Scientist: The target is the DUF2147 domain-containing protein from Gilvibacter: MKRRSLLFTVLFLLTHVVLTAQNSGKGPDAVLGRYWTPTKNAKIEIYKEGAKYYGKTVWTERSGVDTLNPDPKKRNQSLLGLVFLTDFTYDDGKYVDGQIYDPQNGNIYSCKMWLEPDGDLKARGYIGISLFGRTEVFEKIEE

The starting antibody Fv, numbered sequentially along each chain, is: VH: QVQLVQSGAEVKKPGASVKVSCKAFGYYFFSVYIHWVRQAPGQGLEWVGWIILGSGEINYAQKFQGRVTMTRDTSISTAYMELSRLRSDDTAVYYCARENFVSLKLDIWGQGTMVTVSS VL: DIQMTQSPSSVSASVGDRVTIACRASESISIFLNWYQQRPGKAPQLLIYAASNLQSGVPSRFSGSGSGTDFTLTINSLQPEDFATYYCQQAFSGRRTFGGGTKLEIK

Backbone model:
Amino acid sequence: MKRRSLLFTVLFLLTHVVLTAQNSGKGPDAVLGRYWTPTKNAKIEIYKEGAKYYGKTVWTERSGVDTLNPDPKKRNQSLLGLVFLTDFTYDDGKYVDGQIYDPQNGNIYSCKMWLEPDGDLKARGYIGISLFGRTEVFEKIEE
Amino acid sequence: QVQLVQSGAEVKKPGASVKVSCKAFGYYFFSVYIHWVRQAPGQGLEWVGWIILGSGEINYAQKFQGRVTMTRDTSISTAYMELSRLRSDDTAVYYCARENFVSLKLDIWGQGTMVTVSS
Amino acid sequence: DIQMTQSPSSVSASVGDRVTIACRASESISIFLNWYQQRPGKAPQLLIYAASNLQSGVPSRFSGSGSGTDFTLTINSLQPEDFATYYCQQAFSGRRTFGGGTKLEIK
């Protein structure tokens, strides 16, 4: 009886430690949430679909359409709801192998992203090697 | 339609100042760098500097340090370049140009503003 | 500041010719070099970025190459609309610089 009670206590403590360890880190899903664009004229949402991460606009200061999209059929689509961050895979603290679409010129660039300690999201768009590129800061929106 | 629209031509006397505006049209989700590039008659392109429209951060060519001031008004998406203590060799067309987000390239140019400095 | 030297300062050529224009940086700029075309009375237009990438809408007869300090713009099978002035520009440092330009004239 007392030895069975001690086993339940140890198992309960082990399950408690495992649960607290599982909740102590941010993990790959820490990126999920809403952010300001660098220009502060739009808000984006980072979301997950399967094993990959995406970003879409969820608010824009002014209405507009994606007039420079390389696909003529998409040129009347709203900038609101635009999925412009696509196909990111989490790897060793970063979100890699993704793409960033710039509606300002209609171009798609290679991209990697990472979180800063303050929760802000950095996204580096580039052509070829990542040195030829620019890093933009998406400020975290606290709910 | 042109995405960068500049203010009209200016005629100034030596010693005066000139302020040229550049209004950016369209939606900008990423940092917007506005560069100023001038071209004297019959001469090549000369980089003057850039300003980040949102933050107001600046970077000037060494030659213009102390004579150029770049500012902006974010409420109307407009960048300004002011050049002081004008002299005749400041006579040029002054262009504004937008730096593309990733490739550090000037992909959209304003129509240019002719500034003539004559006595 | 990083000095950009273009050569030649001018070149005469005929429609259909192959033309090369050189640009040299005073120090390594990796691949951070852009090429612009300027037709008389017009604002410059971007041709090539990151040394070798064609801007959208630029004809494939234009090509760029190089890295470090030495860069080349090549125009294959020159067309009448290609008679213009060409500028290189480094984007490696925060302070940009242009080359002196190369005027391409019809022979």
């Amino acid at each position: 009886m007392k030895r069975r009670s001690l086993l339940f206590t140890v198992l309960f403590l082990l399950t408690h430690v495992v649960l607290t360890a599982q909740n102590s880190g941010k993990g790959p899903d820490a990126v999920l949430g809403r952010y300001w664009t660098p220009t502060k004229n739009a808000k984006i949402e980072i979301y997950k679909e399967g094993a990959k991460y995406y970003g879409k606009t969820v608010w824009t200061e002014r209405s507009g359409v994606d007039t420079l999209n390389p696909d003529p059929k998409k040129r009347n689509q709203s900038l609101l709801g635009l999925v412009f961050l696509t196909d990111f895979t989490y790897d060793d603290g970063k979100y890699v192998d993704g793409q960033i679409y710039d509606p300002q010129n209609g171009n798609i660039y290679s991209c990697k992203m990472w979180l800063e300690p303050d929760g802000d999201l950095k996204a580096r768009g580039y052509i070829g090697i990542s040195l030829f590129g620019r890093t933009e800061v998406f400020e975290k929106i606290e709910e | 339609q042109v995405q960068l629209v500049q203010s009209g031509a200016e005629v100034k006397k030596p010693g005066a100042s000139v302020k040229v505006s550049c209004k950016a049209f369209g939606y900008y989700f990423f940092s917007v760098y506005i560069h100023w590039v001038r071209q004297a008659p019959g001469q090549g392109l000369e980089w003057v500097g850039w300003i980040i429209l949102g933050s107001g951060e600046i970077n000037y060519a060494q030659k213009f340090q102390g004579r150029v001031t770049m500012t902006r008004d974010t409420s109307i998406s407009t960048a300004y370049m002011e050049l002081s203590r004008l002299r005749s060799d400041d006579t040029a067309v002054y262009y504004c140009a937008r730096e593309n987000f990733v490739s550090l390239k000037l992909d959209i140019w304003g129509q240019g503003t002719m500034v003539t400095v004559s006595s | 500041d990083i000095q950009m030297t273009q050569s030649p300062s001018s070149v005469s050529a005929s429609v259909g010719d192959r033309v090369t224009i050189a640009c040299r940086a005073s120090e390594s700029i990796s691949i951070f070099l852009n090429w612009y075309q300027q037709r008389p009375g017009k604002a410059p237009q971007l041709l090539i970025y990151a040394a070798s990438n064609l801007q959208s809408g630029v004809p494939s007869r234009f090509s760029g190459s190089g890295s470090g300090t030495d860069f080349t713009l090549t125009i294959n099978s020159l067309q009448p609309e290609d008679f213009a002035t060409y500028y290189c520009q480094q984007a490696f440092s925060g302070r940009r610089t242009f080359g002196g330009g190369t005027k391409l004239e019809i022979k």

Colleague: All structures and effects on binding here are computed estimates, untested by experiment.

Scientist: With the heavy-chain substitution H:F30A, would the binder hold the target more firmly?

Colleague: No, far less firmly, by prediction. H:Phe30 in CDR-H1 rests against the target's Phe84, Ile100, Asp102, Glu136 and Phe138, all in strands; target residues carry no prefix. Alanine probably leaves that largely hydrophobic surface unfilled, though this candidate yields no reliable bound structure. The starting design remains the current lead.

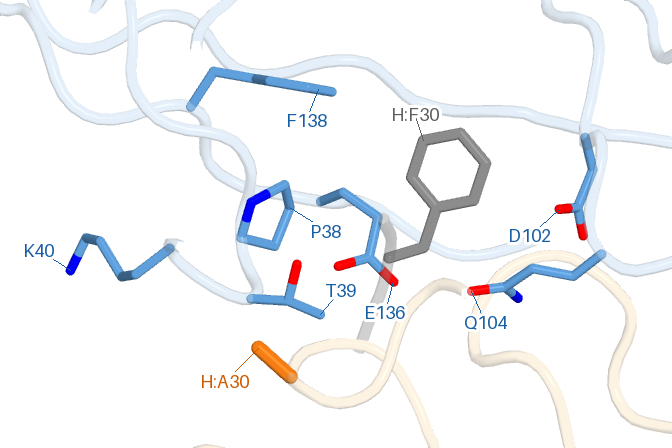
H:F30A overlaid on the earlier pose, with the old side chain gray, the new one orange, and target residues including Asp102, Glu136 and Phe138 blue. Only one of the repeated predictions is pictured each time, with dashes for its possible hydrogen bonds; the description keeps to bonds found in a majority of the models.

Scientist: Should I worry about H:F29T together with H:S103G?

Colleague: Yes, binding is predicted to worsen. H:Phe29 lies against Thr57, Leu79 and Pro103, with backbone hydrogen bonds to Thr39 and Gln104. Threonine instead meets Phe84 and Phe138, which H:Phe30 loses, suggesting that the loop slips. In CDR-H3, glycine only grazes Phe132, where serine made fuller contact. The two effects can't be separated, and neither substitution is kept.

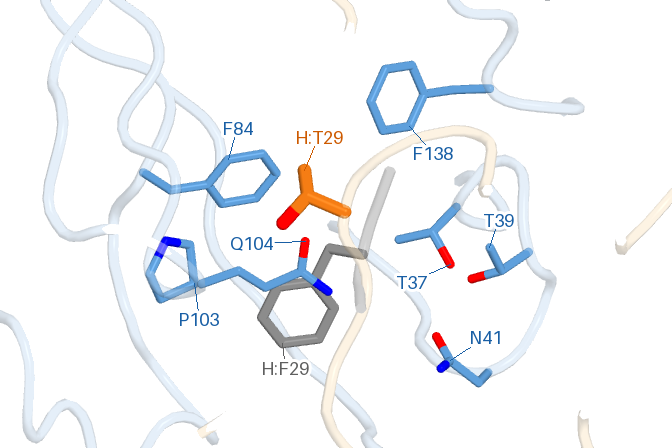
H:F29T with Thr39, Phe84, Pro103, Gln104 and Phe138.

Scientist: What is your best estimate for L:I31F in the light chain: does it strengthen, weaken or preserve binding?

Colleague: Preserves it, by this estimate. L:Ile31 in CDR-L1 just brushes Phe132, while phenylalanine settles against it. Pairing aromatic rings at this target loop apparently adds little, so the current lead stands.

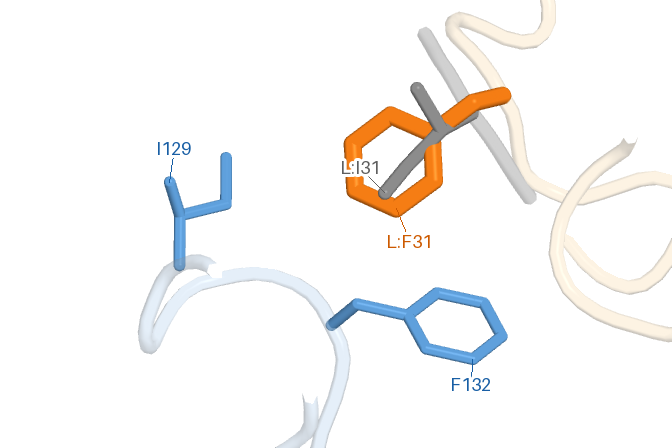
L:I31F with Ile129 and Phe132.

Scientist: Might a candidate with H:Y27N and H:F29R bind more poorly?

Colleague: Yes, far poorer binding is expected, and the pair is dropped. Both original CDR-H1 rings touch Leu79, and H:Phe29 also reaches Thr57 and Pro103. The candidate has no dependable pose to inspect. Losing two aromatic surfaces and bringing a charge into a mostly nonpolar site could both contribute.

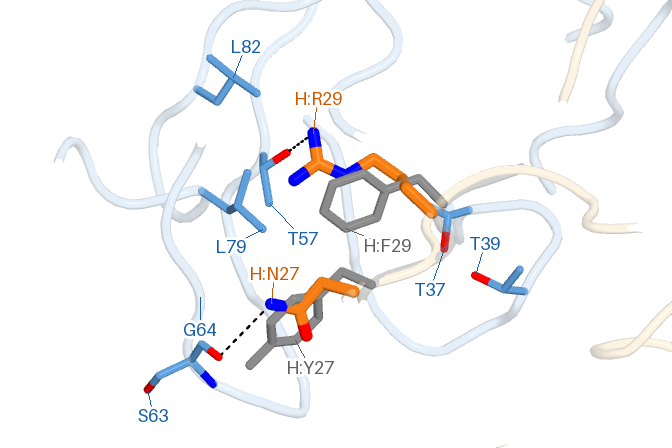
H:Y27N and H:F29R with Thr37, Thr39, Thr57 and Leu79.

Scientist: Would H:G54N give a firmer hold on the target?

Colleague: Yes, a far firmer one is predicted. H:Gly54 in CDR-H2 has no consistent contact, while asparagine lightly touches Pro38 and Thr39. Elsewhere, H:Tyr27 gains contacts with Asn41 and Thr60, including a hydrogen bond to the Asn41 backbone, although H:Phe101 loses Gly125. The direct contact is so light that better seating of CDR-H1 may explain much of the gain. This becomes the current lead.

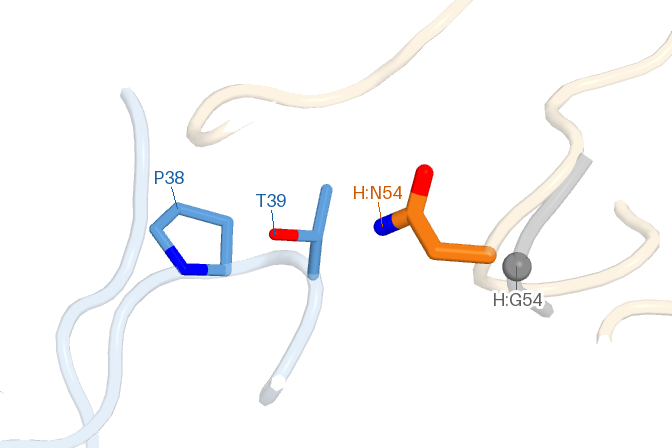
H:G54N with Pro38 and Thr39.

Scientist: Is H:N100E any cause for concern?

Colleague: No, it is predicted to enhance binding. H:Asn100 in CDR-H3 hydrogen-bonds to Tyr109. The longer glutamate keeps that bond and also lies against Asn105, hydrogen-bonding to it. Its negative charge comes close to that of Asp102, but the added interactions seem to outweigh the repulsion. It joins H:G54N in the current lead.

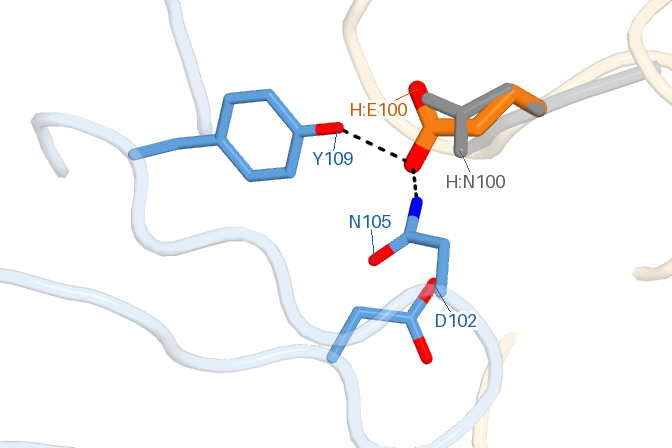
H:N100E with Asp102, Asn105 and Tyr109.

Scientist: Would you estimate that H:F29S strengthens, weakens or preserves binding?

Colleague: Weakens it greatly, by this estimate. In the current lead, H:Phe29 fits among Thr37, Ala42, Thr57, Leu79 and Pro103. Serine retains only Thr37 from that group, although the backbone bonds to Thr39 survive. Neighboring H:Gly26 and H:Tyr27 also lose hydrogen bonds to Arg62 and Asn41, respectively. The ring probably both fills a hollow and steadies the loop, and it stays.

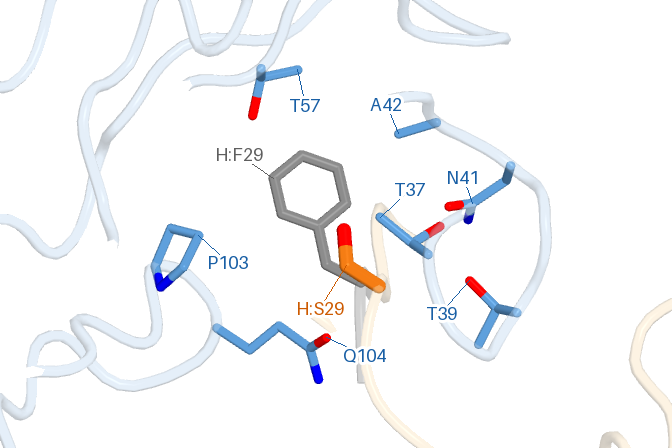
H:F29S with Thr37, Thr39, Ala42, Thr57 and Pro103.

Scientist: Would you expect poorer binding from L:I31L?

Colleague: No, predicted binding is similar. L:Ile31 sits against Phe132 in the current lead, whereas leucine only skims it. Contacts from H:Phe30 to Pro38 and from H:Glu99 to Arg134 also loosen. Together with the phenylalanine result, this suggests the position tolerates different hydrophobic shapes. Isoleucine stays.

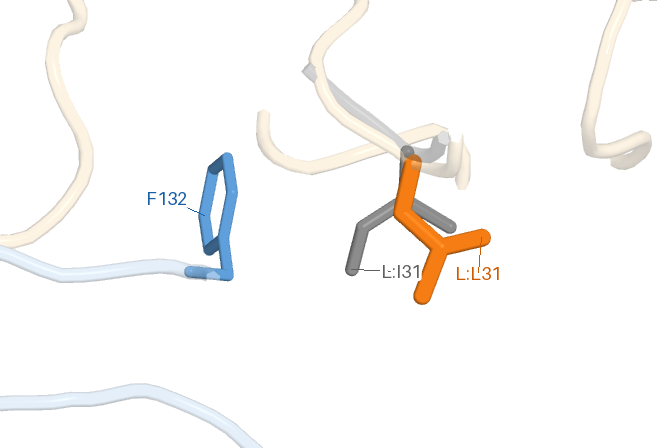
L:I31L with Phe132.

Scientist: If the binder carried H:V102L, would it hold on more firmly?

Colleague: No, the modeled hold is far weaker. H:Val102 in CDR-H3 nestles against Tyr109, Gly125, Tyr126 and Ile127. Leucine keeps the first two but trades the others for Arg134, and L:Ile31 loses Phe132. Both side chains are hydrophobic, so shape is the likely issue: leucine is longer and branches farther from the backbone. Valine is retained.

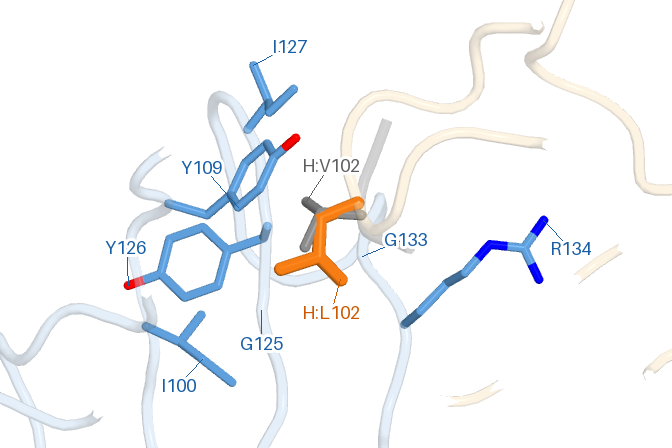
H:V102L with Tyr109, Gly125, Tyr126, Ile127 and Arg134.

Scientist: Do I need to worry about L:N53R?

Colleague: No, it is predicted to leave binding about where it is. L:Asn53 in CDR-L2 has no lasting target contact. Arginine is long enough to reach Ile127 but forms no salt bridge, and that peripheral touch may only offset the cost of restraining a flexible side chain. It isn't carried forward.

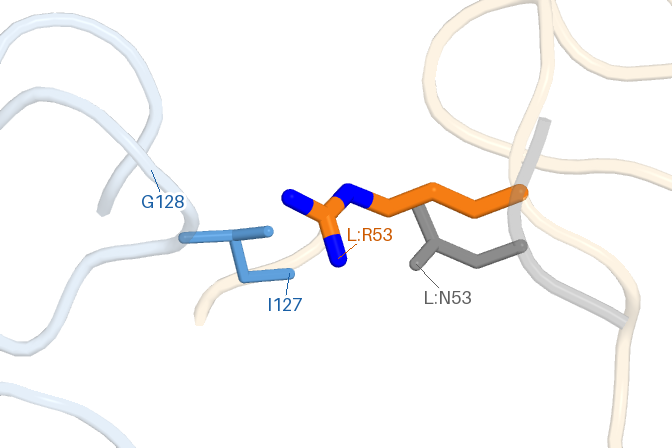
L:N53R with Ile127 and Gly128.

Scientist: What is your estimate for H:Y28L: stronger, weaker or unchanged?

Colleague: Weaker, by this estimate. Leucine preserves this CDR-H1 position's backbone hydrogen bonds to Thr39 and Asn41 but loses tyrosine's contact with Gln104. Bonds from H:Gly26 to Arg62 and from H:Tyr27 to Glu61 and Gln104 disappear too. A flat ring against the glutamine may help align the whole stretch, and the current lead keeps it.

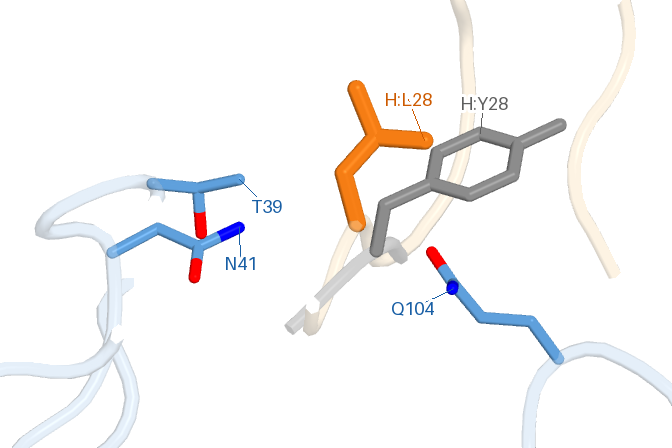
H:Y28L with Thr39, Asn41 and Gln104.

Scientist: Might H:F30E combined with H:E99D bind more poorly?

Colleague: Yes, much poorer binding is expected, and neither is adopted. No trustworthy pose emerges, so I can only reason from the old contacts. Glutamate would put a negative charge where H:Phe30 meets hydrophobic residues and the acidic Asp102 and Glu136. In CDR-H3, shortening H:Glu99 could strain its salt bridge to Arg134, but that substitution's share is unknown.

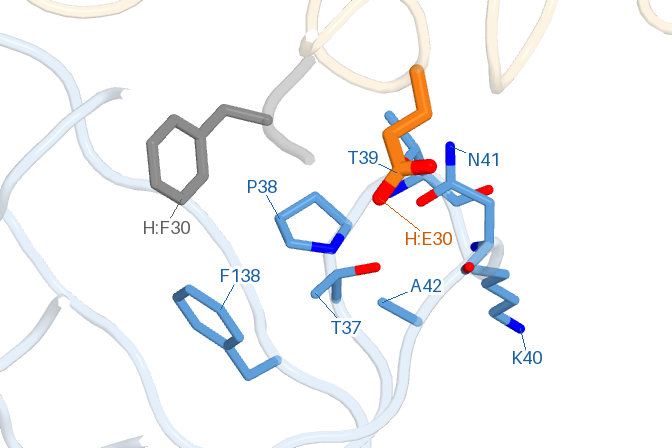
H:F30E overlaid on the earlier pose, with Thr37, Pro38, Thr39 and Phe138.

Scientist: With H:E100V, would the grip be firmer?

Colleague: No, it is predicted to be less firm. Valine still touches Asn105 and removes the charge near Asp102, but its side chain cannot make glutamate's hydrogen bonds to Asn105 and Tyr109. H:Phe101 regains Gly125 and L:Ser30 picks up Phe132, apparently without making up the difference. Polar bonding seems to matter here, and glutamate stays.

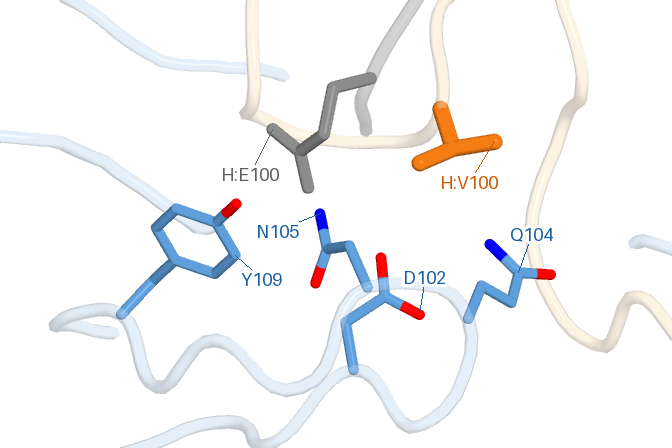
H:E100V with Asp102, Asn105 and Tyr109.

Scientist: Should H:D107A together with L:F32G concern me?

Colleague: No, binding is predicted to improve, and both enter the current lead. Neither H:Asp107 nor its replacement in CDR-H3 steadily contacts the target. In CDR-L1, L:Phe32 leans on Leu131 and Phe132, while glycine scarcely reaches Phe132. Elsewhere, H:Ser31 and H:Phe101 gain backbone hydrogen bonds to Arg134 and Tyr109, respectively, and H:Leu104 meets Phe132, though some contacts go, including H:Tyr27's bond to Arg62. Smaller side chains may let CDR-H3 resettle, but neither substitution can be credited alone.

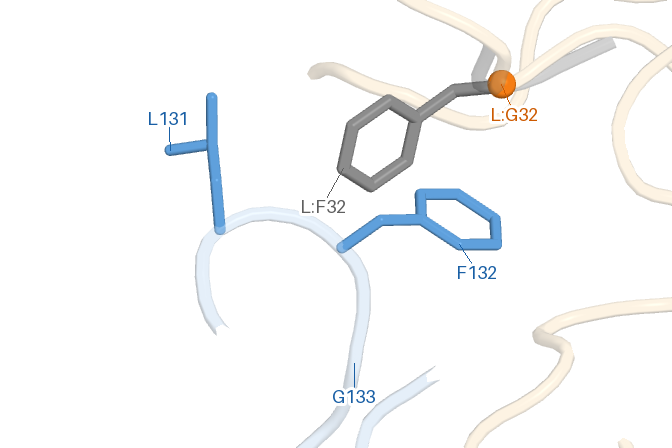
L:F32G with Leu131, Phe132 and Gly133.

Scientist: By your estimate, does H:Y33E with H:F101L strengthen, weaken or preserve binding?

Colleague: Weakens it, by this estimate. Glutamate keeps H:Tyr33's contact with Arg134 and adds a salt bridge. However, H:Phe101 spans Ile100, Asp102, Tyr109, Arg134 and Glu136, and leucine retains only Glu136. H:Asn54 also loses a hydrogen bond to the Pro38 backbone. Losing the broad ring plausibly outweighs the new charge pair, though the effects aren't isolated. Neither is kept.

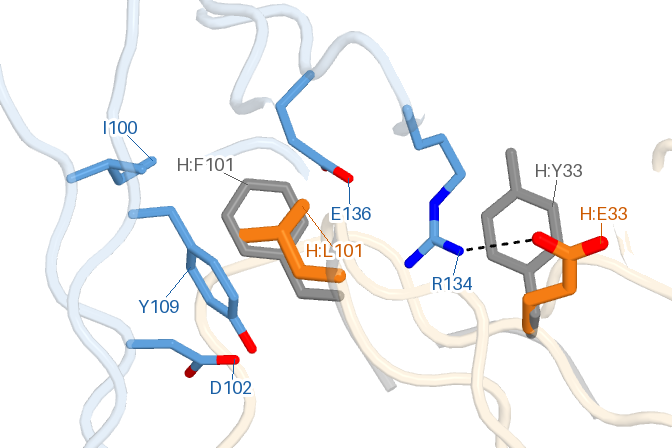
H:Y33E and H:F101L with Ile100, Asp102, Tyr109, Arg134 and Glu136.

Scientist: Might the L:S30I candidate bind less well?

Colleague: No, similar binding is expected. L:Ser30 in CDR-L1 has no stable contact in the current lead. Isoleucine reaches the hydrophobic Ile129 and Leu131, but L:Phe92 loses Leu131, so one contact may simply replace another. The current lead is unchanged.

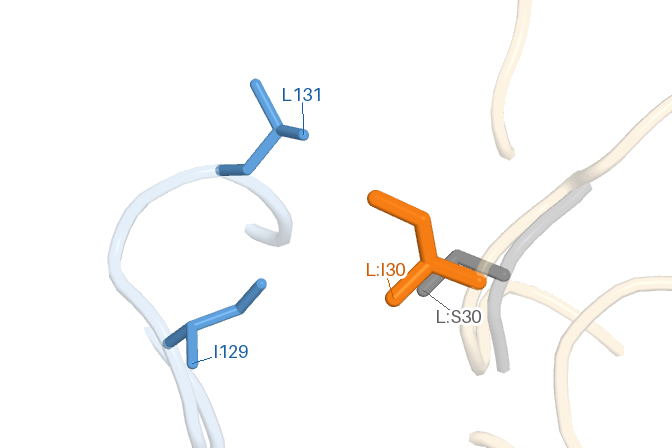
L:S30I with Ile129 and Leu131.

Scientist: Would H:V102P plus H:K105S hold the target more firmly?

Colleague: No, about as firmly as before, by prediction. Proline keeps valine's contacts with Tyr109, Gly125 and Tyr126, exchanging Ile127 for Gly133. Farther along CDR-H3, serine gives up lysine's faint touch on Asn107. Compact proline may fit where leucine doesn't, although the paired substitution could mask a cost. The current lead stands.

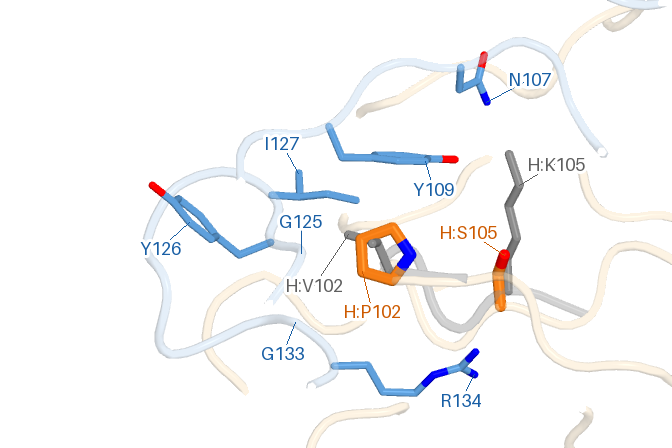
H:V102P and H:K105S with Asn107, Tyr109, Gly125, Tyr126 and Ile127.

Scientist: Which design comes out best overall?

Colleague: The one carrying H:G54N, H:N100E, H:D107A and L:F32G, which has a confidently modeled interface and is predicted to bind far better than the start: VH: QVQLVQSGAEVKKPGASVKVSCKAFGYYFFSVYIHWVRQAPGQGLEWVGWIILNSGEINYAQKFQGRVTMTRDTSISTAYMELSRLRSDDTAVYYCAREEFVSLKLAIWGQGTMVTVSS VL: DIQMTQSPSSVSASVGDRVTIACRASESISIGLNWYQQRPGKAPQLLIYAASNLQSGVPSRFSGSGSGTDFTLTINSLQPEDFATYYCQQAFSGRRTFGGGTKLEIK

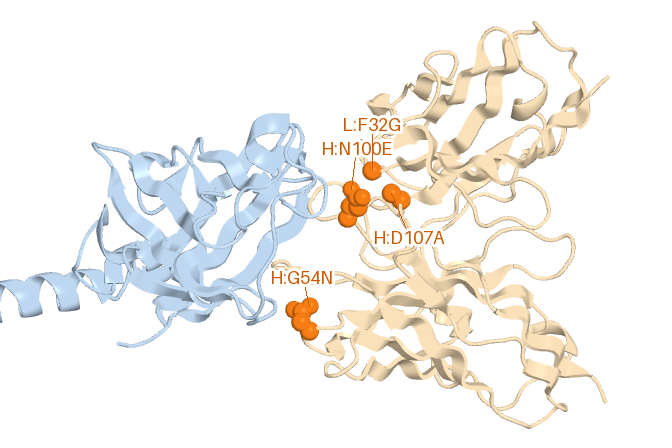
The whole final complex, with the target pale blue, the binder pale orange and the side chains that differ from the start as orange spheres.

Scientist: So what does this target want from a binder?

Colleague: The predictions favor an interface carried by CDR-H1 and CDR-H3. In CDR-H1 they favor aromatic rings: H:Tyr28 against Gln104, H:Phe29 among Thr57, Leu79 and Pro103, and H:Phe30 over Phe84, Ile100 and Phe138. In CDR-H3 they favor a compact hydrophobic residue like H:Val102 and, less certainly, the broad ring of H:Phe101.

Around those, they favor polar partners: H:Asn54 beside Pro38 and Thr39, and H:Glu100 bonding to Asn105. The best design also retains H:Glu99's salt bridge to Arg134. Small H:Ala107 and L:Gly32 are favored as a pair.

The predictions argue against shrinking the CDR-H1 anchors or replacing them with charges, lengthening H:Val102, or making H:Glu100 nonpolar. Extra light-chain contact with the target loop from Ile127 to Phe132 leaves predicted binding about the same, so a new contact is best judged by what happens to the rest of the interface.